The target is a DUF4936 family protein from Undibacterium.

Target sequence: MDCYVYFKTPQAQAAQVLQEQALWQQAIAAQLGCQGKLQRRPEIRDGLQTWMEVYRDVPPDFPARLSALLASQSLPLLNSVPRHQELFVDC

Starting nanobody, numbered sequentially along its chain: QVQLQESGGGLVQPGGSLRLSCAASGTTVGKYLMGWYRQAPGKERELVASIYGAGGTSYAESVEGRFTISRDNVKNTLYLQMNSLKPEDTAMYYCRDFNTESWGQGTQVTVSS

The two are predicted to dock like this:
């Protein structure tokens, strides 16, 4: 099962997103044993960039564990935006 | 339901100041990213200021140094302090809660002599 998490931030905050995401991925690797990939849409809409975190081959409880871990981190921008989690399986 | 109500708009002379307010219910102003947009007649809506978390802010280049976004967590209210106003700041101003993607109804700012 794959987990996709997308969120949107002001374009002016892109450097802060990348800084917080680096720390976030370190925490995920250390505490959940998973390595994520960060992508973004090429277009800007309403002054916002859309980012995607991609996690492959995760257990069913991964979305809940991910959300709980984020809430415990000192990552103020990532904790200030809604995160949309979507789960996919192979056909 | 999130409800957002803007106020504080009006007619002001060039060089003047206004403070816009956005009273929120159904959301916590201090918790999520929020922002101010503006739309002048015949123009696209422009993000002019945003605030998040423990006071992280961003501004459009056209208003930086003149506008200040802030919040009052006790009153659950977002503010936009607008100083050194120019005729090109004339627009309808909207607050937005990015958690629910809700918009307010807007408040008109007109800068004219």
């Amino acid at each position: 099962m794959d987990c996709y998490v997308y969120f949107k931030t002001p374009q002016a905050q892109a450097a802060q997103v990348l800084q917080e995401q680096a720390l976030w991925q370190q925490a995920i690797a250390a505490q959940l044993g998973c390595q994520g990939k960060l992508q973004r849409r090429p277009e800007i809409r309403d002054g916002l960039q859309t980012w995607m975190e991609v996690y492959r081959d995760v257990p069913p409880d991964f979305p809940a564990r991910l959300s709980a871990l984020l809430a415990s981190q000192s990552l103020p921008l990532l904790n200030s935006v809604p995160r949309h989690q979507e789960l996919f399986v192979d056909c | 339901q999130v409800q957002l109500q803007e106020s504080g708009g009006g007619l002001v002379q060039p060089g003047g100041s206004l403070r816009l307010s956005c009273a929120a219910s159904g959301t916590t102003v201090g918790k999520y990213l929020m922002g101010w947009y503006r739309q002048a007649p015949g123009k696209e809506r422009e993000l002019v200021a945003s605030i998040y978390g423990a006071g992280g802010t961003s501004y459009a280049e056209s208003v930086e140094g003149r506008f200040t976004i802030s919040r009052d967590n006790v009153k659950n209210t977002l503010y936009l302090q607008m100083n050194s106003l120019k005729p090109e700041d004339t627009a309808m101003y909207y607050c937005r809660d990015f958690n629910t993607e809700s918009w307010g109804q807007g408040t008109q700012v007109t800068v004219s002599s």

The structures and binding effects described here are all computed, and none has been measured.

## Design 1: positions 58 and 98

The binder takes leucine in place of both Ser58 in CDR2, which touches target Gln13, and Phe98 in CDR3, which rests against target Leu48. With these swaps, it is predicted to bind far less readily than the starting design, which remains the incumbent. No reliable binding pose emerges. Leucine may crowd position 58, but the two effects cannot be separated.

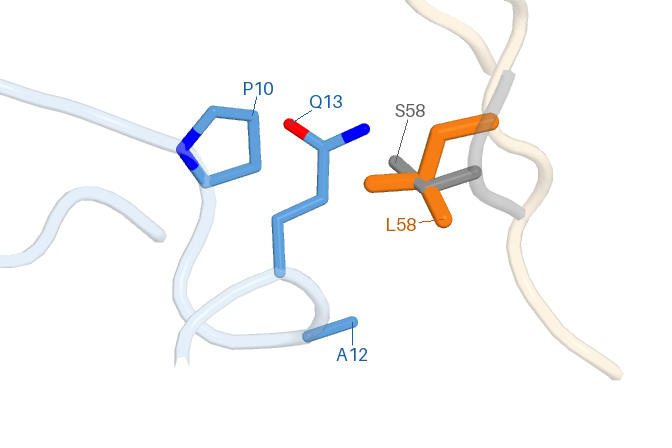
Leucine in place of Ser58 near target Pro10, Ala12 and Gln13, with the old side chain gray, the new one orange and target residues blue. Each close-up shows one of several predicted models, with close polar atoms joined by dashes; the text counts only contacts that most of the models share.

## Design 2: position 58

Glycine goes in place of binder Ser58, removing the side chain that meets target Gln13. The call is that predicted binding is up, and this becomes the incumbent. Gly58 only grazes target Ala12 and Gln13. Binder Leu47 gains contact with target Gly47, while binder Tyr52 loses target Ser80. A smaller residue may let the surfaces settle together more comfortably.

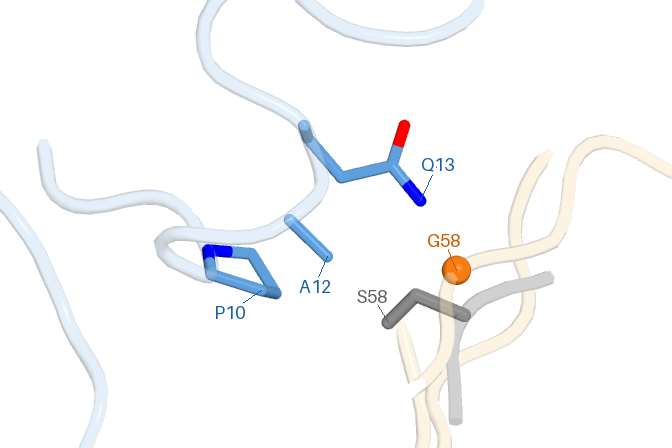
Glycine in place of Ser58, with target Pro10, Ala12 and Gln13.

## Design 3: positions 33 and 58

The binder takes tyrosine in place of Leu33, and serine in place of Gly58 beside target Ala12 and Gln13. Leu33, in CDR1, lies against target Pro10 and Val81 and forms a backbone-to-backbone hydrogen bond with target Ser80. This is likely a far poorer binder than the incumbent, and it cannot be placed with confidence. The starting design holds a pose with Ser58, so suspicion falls on the bulky tyrosine.

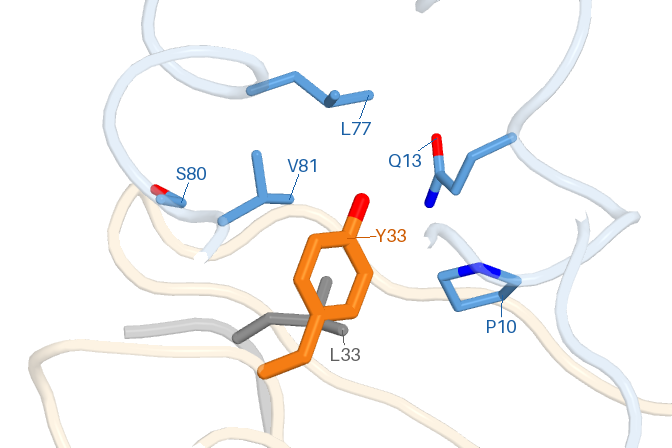
Tyrosine in place of Leu33, with target Pro10, Gln13, Leu77, Ser80 and Val81.

## Design 4: positions 33 and 100

Methionine goes in place of binder Leu33, against target Pro10 and Val81, and serine in place of Thr100, a CDR3 residue with no lasting target contact. The binder is now expected to bind far less readily, and its pose is uncertain. Methionine is hydrophobic but unbranched and flexible, so leucine's shape may matter, although Ser100 could also contribute.

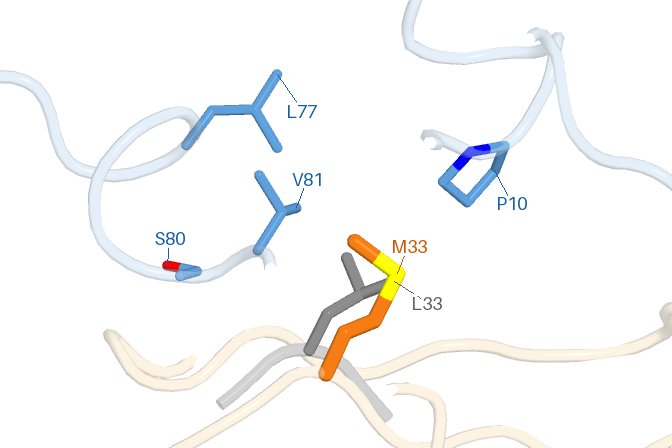
Methionine in place of Leu33, with target Pro10, Leu77, Ser80 and Val81.

## Design 5: positions 33 and 58

Phenylalanine goes in place of both binder Leu33, next to target Pro10 and Val81, and Gly58, which skims target Ala12 and Gln13. Predicted binding is sharply down, with no dependable pose. Either ring could be too large for its site.

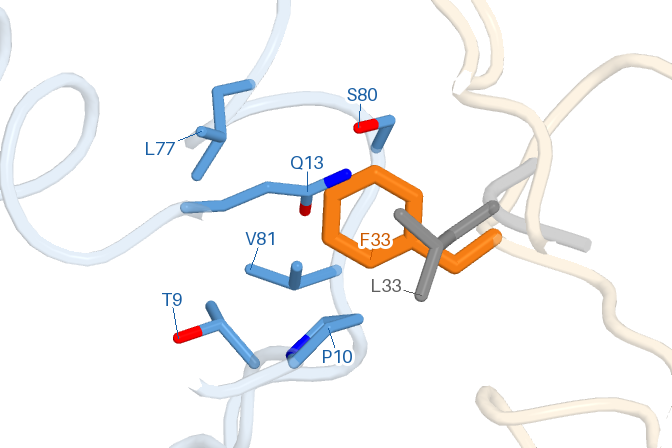
Phenylalanine in place of Leu33, with target Thr9, Pro10, Gln13, Leu77, Ser80 and Val81.

## Design 6: positions 57 and 58

In CDR2, serine goes in place of Thr57, whose backbone hydrogen-bonds to target Gln13, and alanine in place of Gly58, which grazes target Ala12 and Gln13. This is likely a better binder than the incumbent, and both swaps carry forward.

Ala58 sits snugly against target Ala12 and Gln13. Ser57 keeps only a light touch on Gln13, which now hydrogen-bonds with binder Ser50. A methyl group plausibly fills the small space beside this target loop, though the credit belongs to the pair.

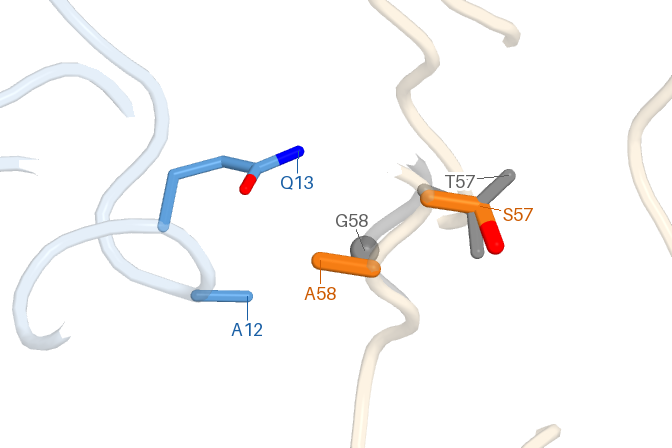
Alanine in place of Gly58 and serine in place of Thr57, with target Ala12 and Gln13.

## Design 7: positions 31 and 98

The binder takes arginine in place of Lys31, a CDR1 residue brushing target Ser80, and leucine in place of Phe98, against target Leu48. It is predicted to bind less readily than the incumbent.

Arg31 still only brushes Ser80, while Leu98 meets target Pro10 instead of Leu48. Binder Asn99 gains contact with target Pro82, and the backbone of binder Gly53 hydrogen-bonds to Ser80. These gains may not repay the loss of an aromatic ring against hydrophobic Leu48. Since a pose survives with Leu98, Leu58 looks the likelier problem in design 1.

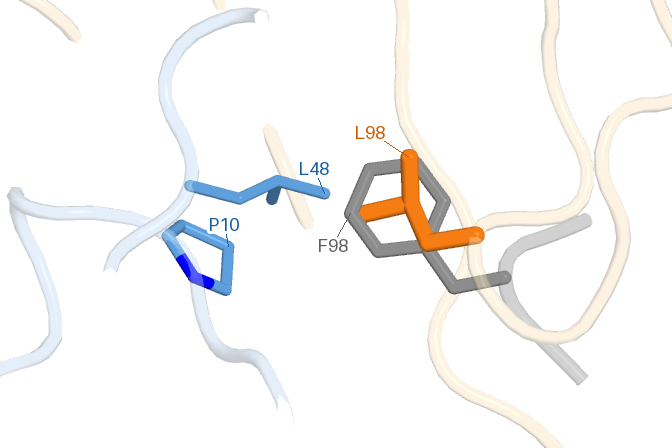
Leucine in place of Phe98, with target Pro10 and Leu48.

## Design 8: positions 31 and 33

Asparagine goes in place of binder Lys31, at the edge of target Ser80, and serine in place of Leu33, which now rests on target Pro10, Ser80 and Val81. The call is a steep fall in predicted binding, with no trustworthy pose. A small polar serine would leave that largely hydrophobic patch uncovered, though Asn31 may share the blame.

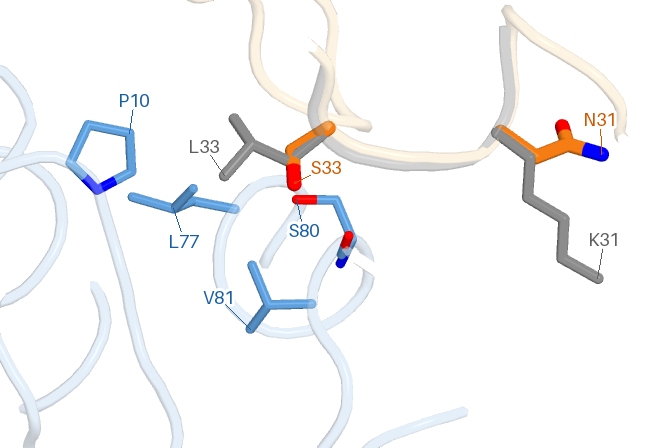
Serine in place of Leu33 and asparagine in place of Lys31, laid onto the earlier design's pose, with target Pro10, Leu77, Ser80 and Val81.

## Design 9: positions 58 and 96

The binder takes threonine in place of Ala58, against target Ala12 and Gln13, and serine in place of Arg96, a CDR3 residue lightly touching target Asp46 and Leu48. It is likely a much poorer binder than the incumbent.

Thr58 keeps both neighbors, but Ser96 has no lasting contact. Binder Ser50 loses target Pro10 and its hydrogen bond to Gln13, and binder Leu47 loses target Gly47, although binder Tyr52 regains target Ser80. Branched threonine may nudge the surfaces apart, and removing arginine may forfeit an attraction to acidic Asp46.

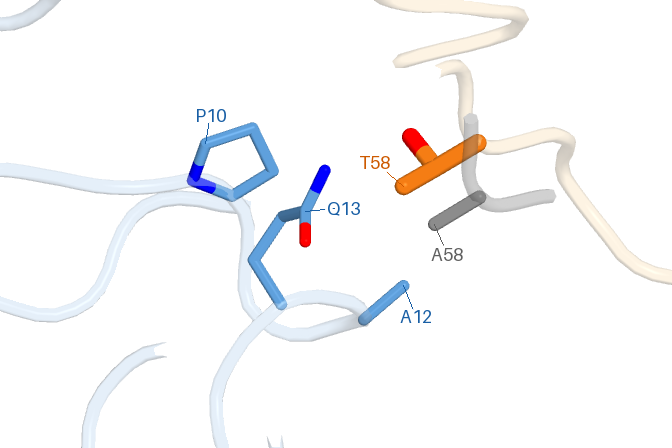
Threonine in place of Ala58, with target Pro10, Ala12 and Gln13.

## Design 10: positions 33 and 52

Threonine goes in place of binder Leu33, on target Pro10, Ser80 and Val81, and leucine in place of Tyr52, whose ring in CDR2 spans target Gln13, Gln16, Pro76 and Leu77. The binder is predicted to bind far less readily and finds no convincing pose. Both swaps shrink well-engaged side chains, so either could cost too much buried surface.

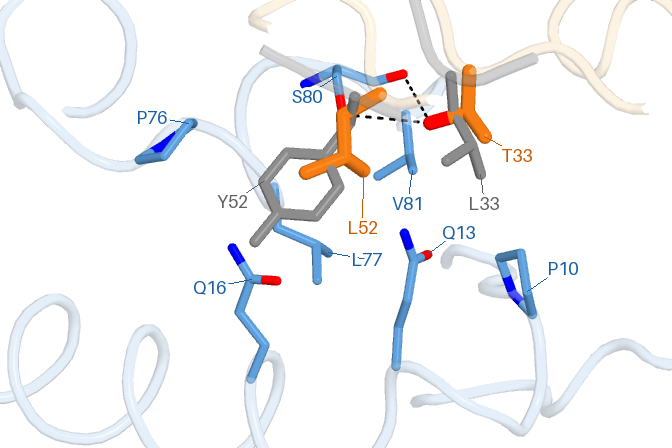
Leucine in place of Tyr52 and threonine in place of Leu33, with target Pro10, Gln13, Gln16, Pro76, Leu77, Ser80 and Val81.

## Design 11: positions 32 and 101

The binder takes tryptophan in place of Tyr32, which grazes target Ser80 from CDR1, and aspartate in place of Glu101, a CDR3 residue without steady target contact. Predicted binding is up, and the design becomes the incumbent with both swaps.

Trp32 lies against target Ser80 and Val81, while Asp101 still makes no steady contact. The broader indole ring probably covers more of this surface where a helix gives way to a loop, though its effect is not isolated.

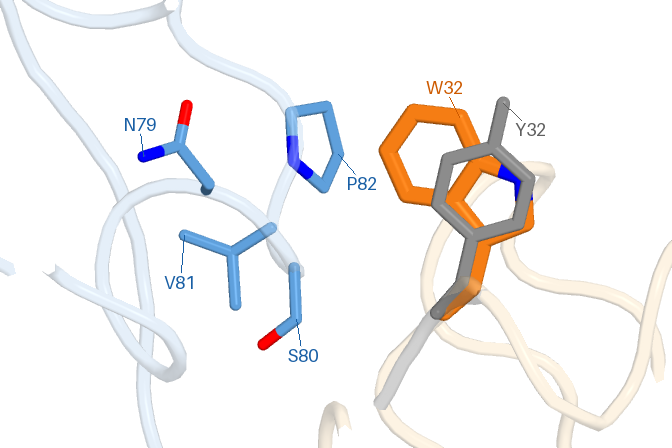
Tryptophan in place of Tyr32, with target Asn79, Ser80, Val81 and Pro82.

## Design 12: position 99

Valine goes in place of binder Asn99, which just reaches target Pro82 from CDR3. The result is likely a poorer binder than the incumbent. Val99 makes fuller contact with Pro82, but binder Trp32 loses target Val81. A larger hydrophobic presence here may disturb a more useful contact nearby.

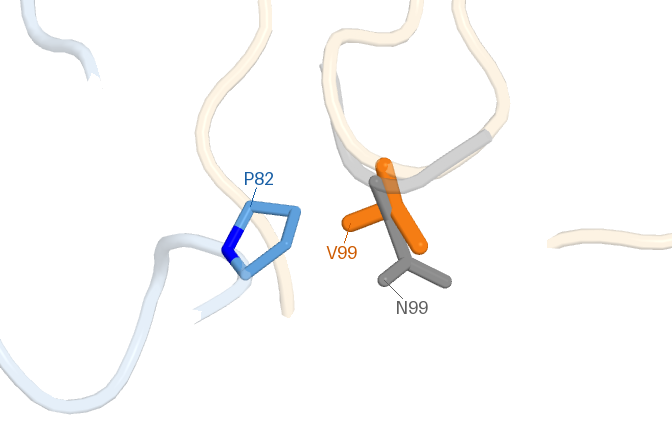
Valine in place of Asn99, with target Pro82.

## Design 13: position 59

The binder takes isoleucine in place of Tyr59, a CDR2 residue in faint contact with target Ala12. It is expected to bind less readily than the incumbent. Ile59 has no lasting contact, and binder Ser50 loses target Pro10. Tyrosine may help support the shape of CDR2, since its own contact seems too slight to explain the drop.

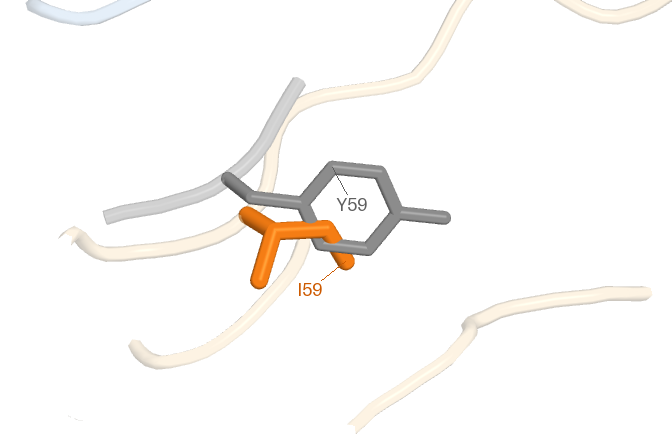
Isoleucine in place of Tyr59, with no target residue close enough to be drawn.

## Design 14: positions 32 and 33

Serine goes in place of binder Trp32, against target Ser80 and Val81, and isoleucine in place of Leu33, against target Pro10 and Val81. The call is that predicted binding is far down, and no pose is credible. Serine gives up the ring's coverage, and isoleucine branches next to the backbone that bonds to Ser80. Either could unsettle CDR1.

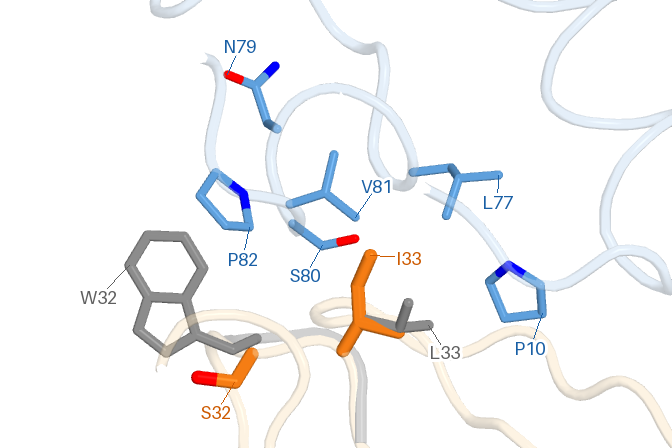
Isoleucine in place of Leu33 and serine in place of Trp32, laid onto the earlier design's pose, with target Pro10, Leu77, Asn79, Ser80, Val81 and Pro82.

## Design 15: positions 56 and 99

The binder takes arginine in place of Gly56, which skims target Gln13 from CDR2, and phenylalanine in place of Asn99, at the edge of target Pro82. It is likely a far poorer binder than the incumbent and cannot be placed reliably. Both swaps add bulk, and losing glycine may strain the CDR2 turn, but no contacts are available to settle the cause.

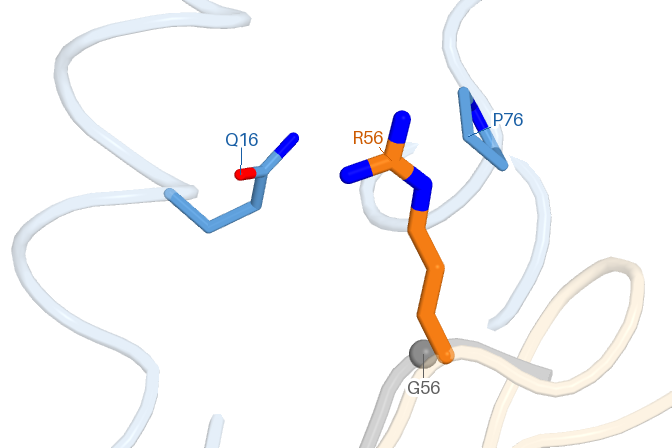
Arginine in place of Gly56, with target Gln16 and Pro76.

## Design 16: positions 32 and 96

Lysine goes in place of binder Trp32, on target Ser80 and Val81, and proline in place of Arg96, near target Asp46 and Leu48. The binder is predicted to bind much less readily, with its pose unresolved. Lysine trades a flat ring for a flexible charged chain, while proline removes a charge and may distort the base of CDR3.

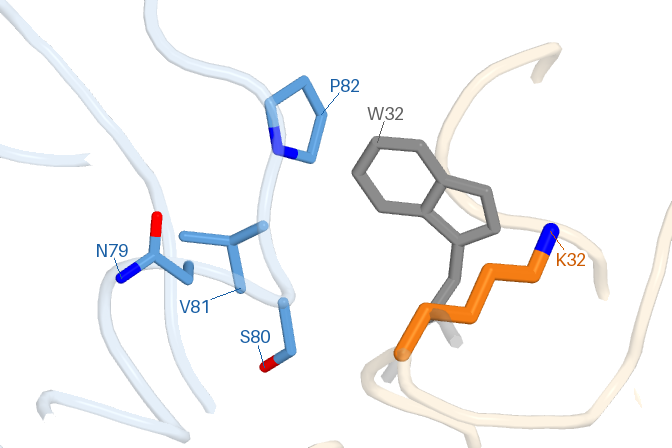
Lysine in place of Trp32, laid onto the earlier design's pose, with target Asn79, Ser80, Val81 and Pro82.

## Design 17: positions 32 and 57

The binder takes tyrosine in place of Trp32, against target Ser80 and Val81, and threonine in place of Ser57, which brushes target Gln13. Predicted binding is down, and the incumbent stays.

Tyr32 merely grazes Ser80, Thr57 still brushes Gln13, and binder Ser50 loses target Pro10. With Asp101 retained, the drop supports a role for tryptophan, although Thr57 may contribute.

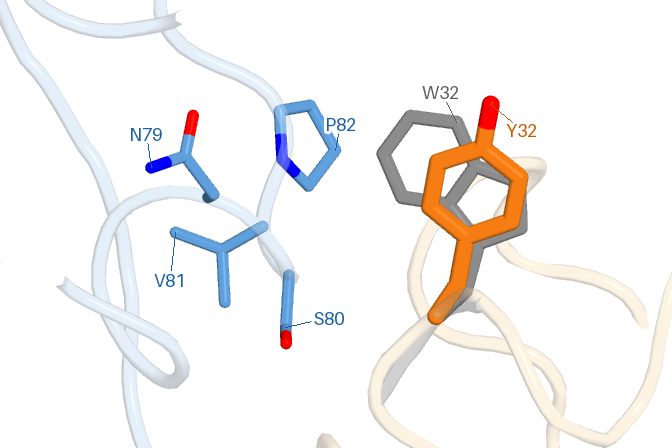
Tyrosine in place of Trp32, with target Asn79, Ser80, Val81 and Pro82.

## What the target asks of a binder

Design 11 is the best overall, differing from the start by Trp32, Ser57, Ala58 and Asp101. It is predicted to bind far better than the starting nanobody, with moderate confidence in the modelled interface.

Final sequence: QVQLQESGGGLVQPGGSLRLSCAASGTTVGKWLMGWYRQAPGKERELVASIYGAGGSAYAESVEGRFTISRDNVKNTLYLQMNSLKPEDTAMYYCRDFNTDSWGQGTQVTVSS

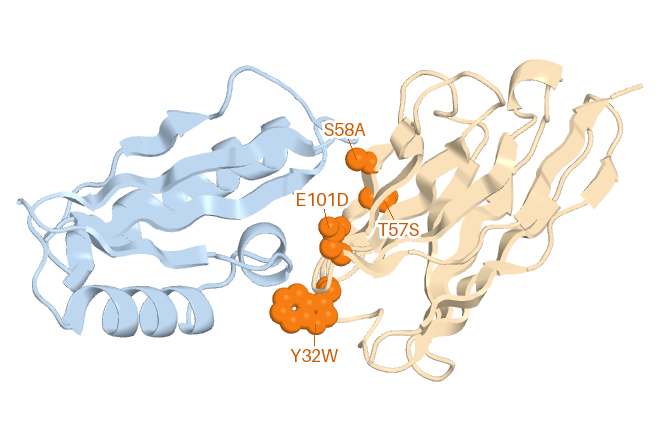
The final complex, with the target pale blue, the binder pale orange and side chains that differ from the start as orange spheres.

The predictions favor hydrophobic cover for target Pro10 and Val81. Binder Leu33 supplies it along with a backbone hydrogen bond to target Ser80, and Trp32 adds a broad ring over Ser80 and Val81. Every design replacing Leu33 loses a reliable pose, though each also carries another swap.

Beside target Ala12 and Gln13, the predictions favor a very small side chain at binder position 58, with alanine in the best design. Binder Ser50 offers a small polar partner for Gln13. Aromatic rings appear to suit binder position 52, across target Gln13, Gln16, Pro76 and Leu77, and position 98, against target Leu48. In the framework, Tyr37 hydrogen-bonds to the backbone of target Asp46 and Leu47 touches target Pro10, but neither is tested by a swap.

The predictions disfavor valine at binder position 99 and isoleucine at 59. On the weaker evidence of paired swaps, they also argue against bulk at 56 or 58, small or charged residues at 32, and giving up Arg96 near target Asp46.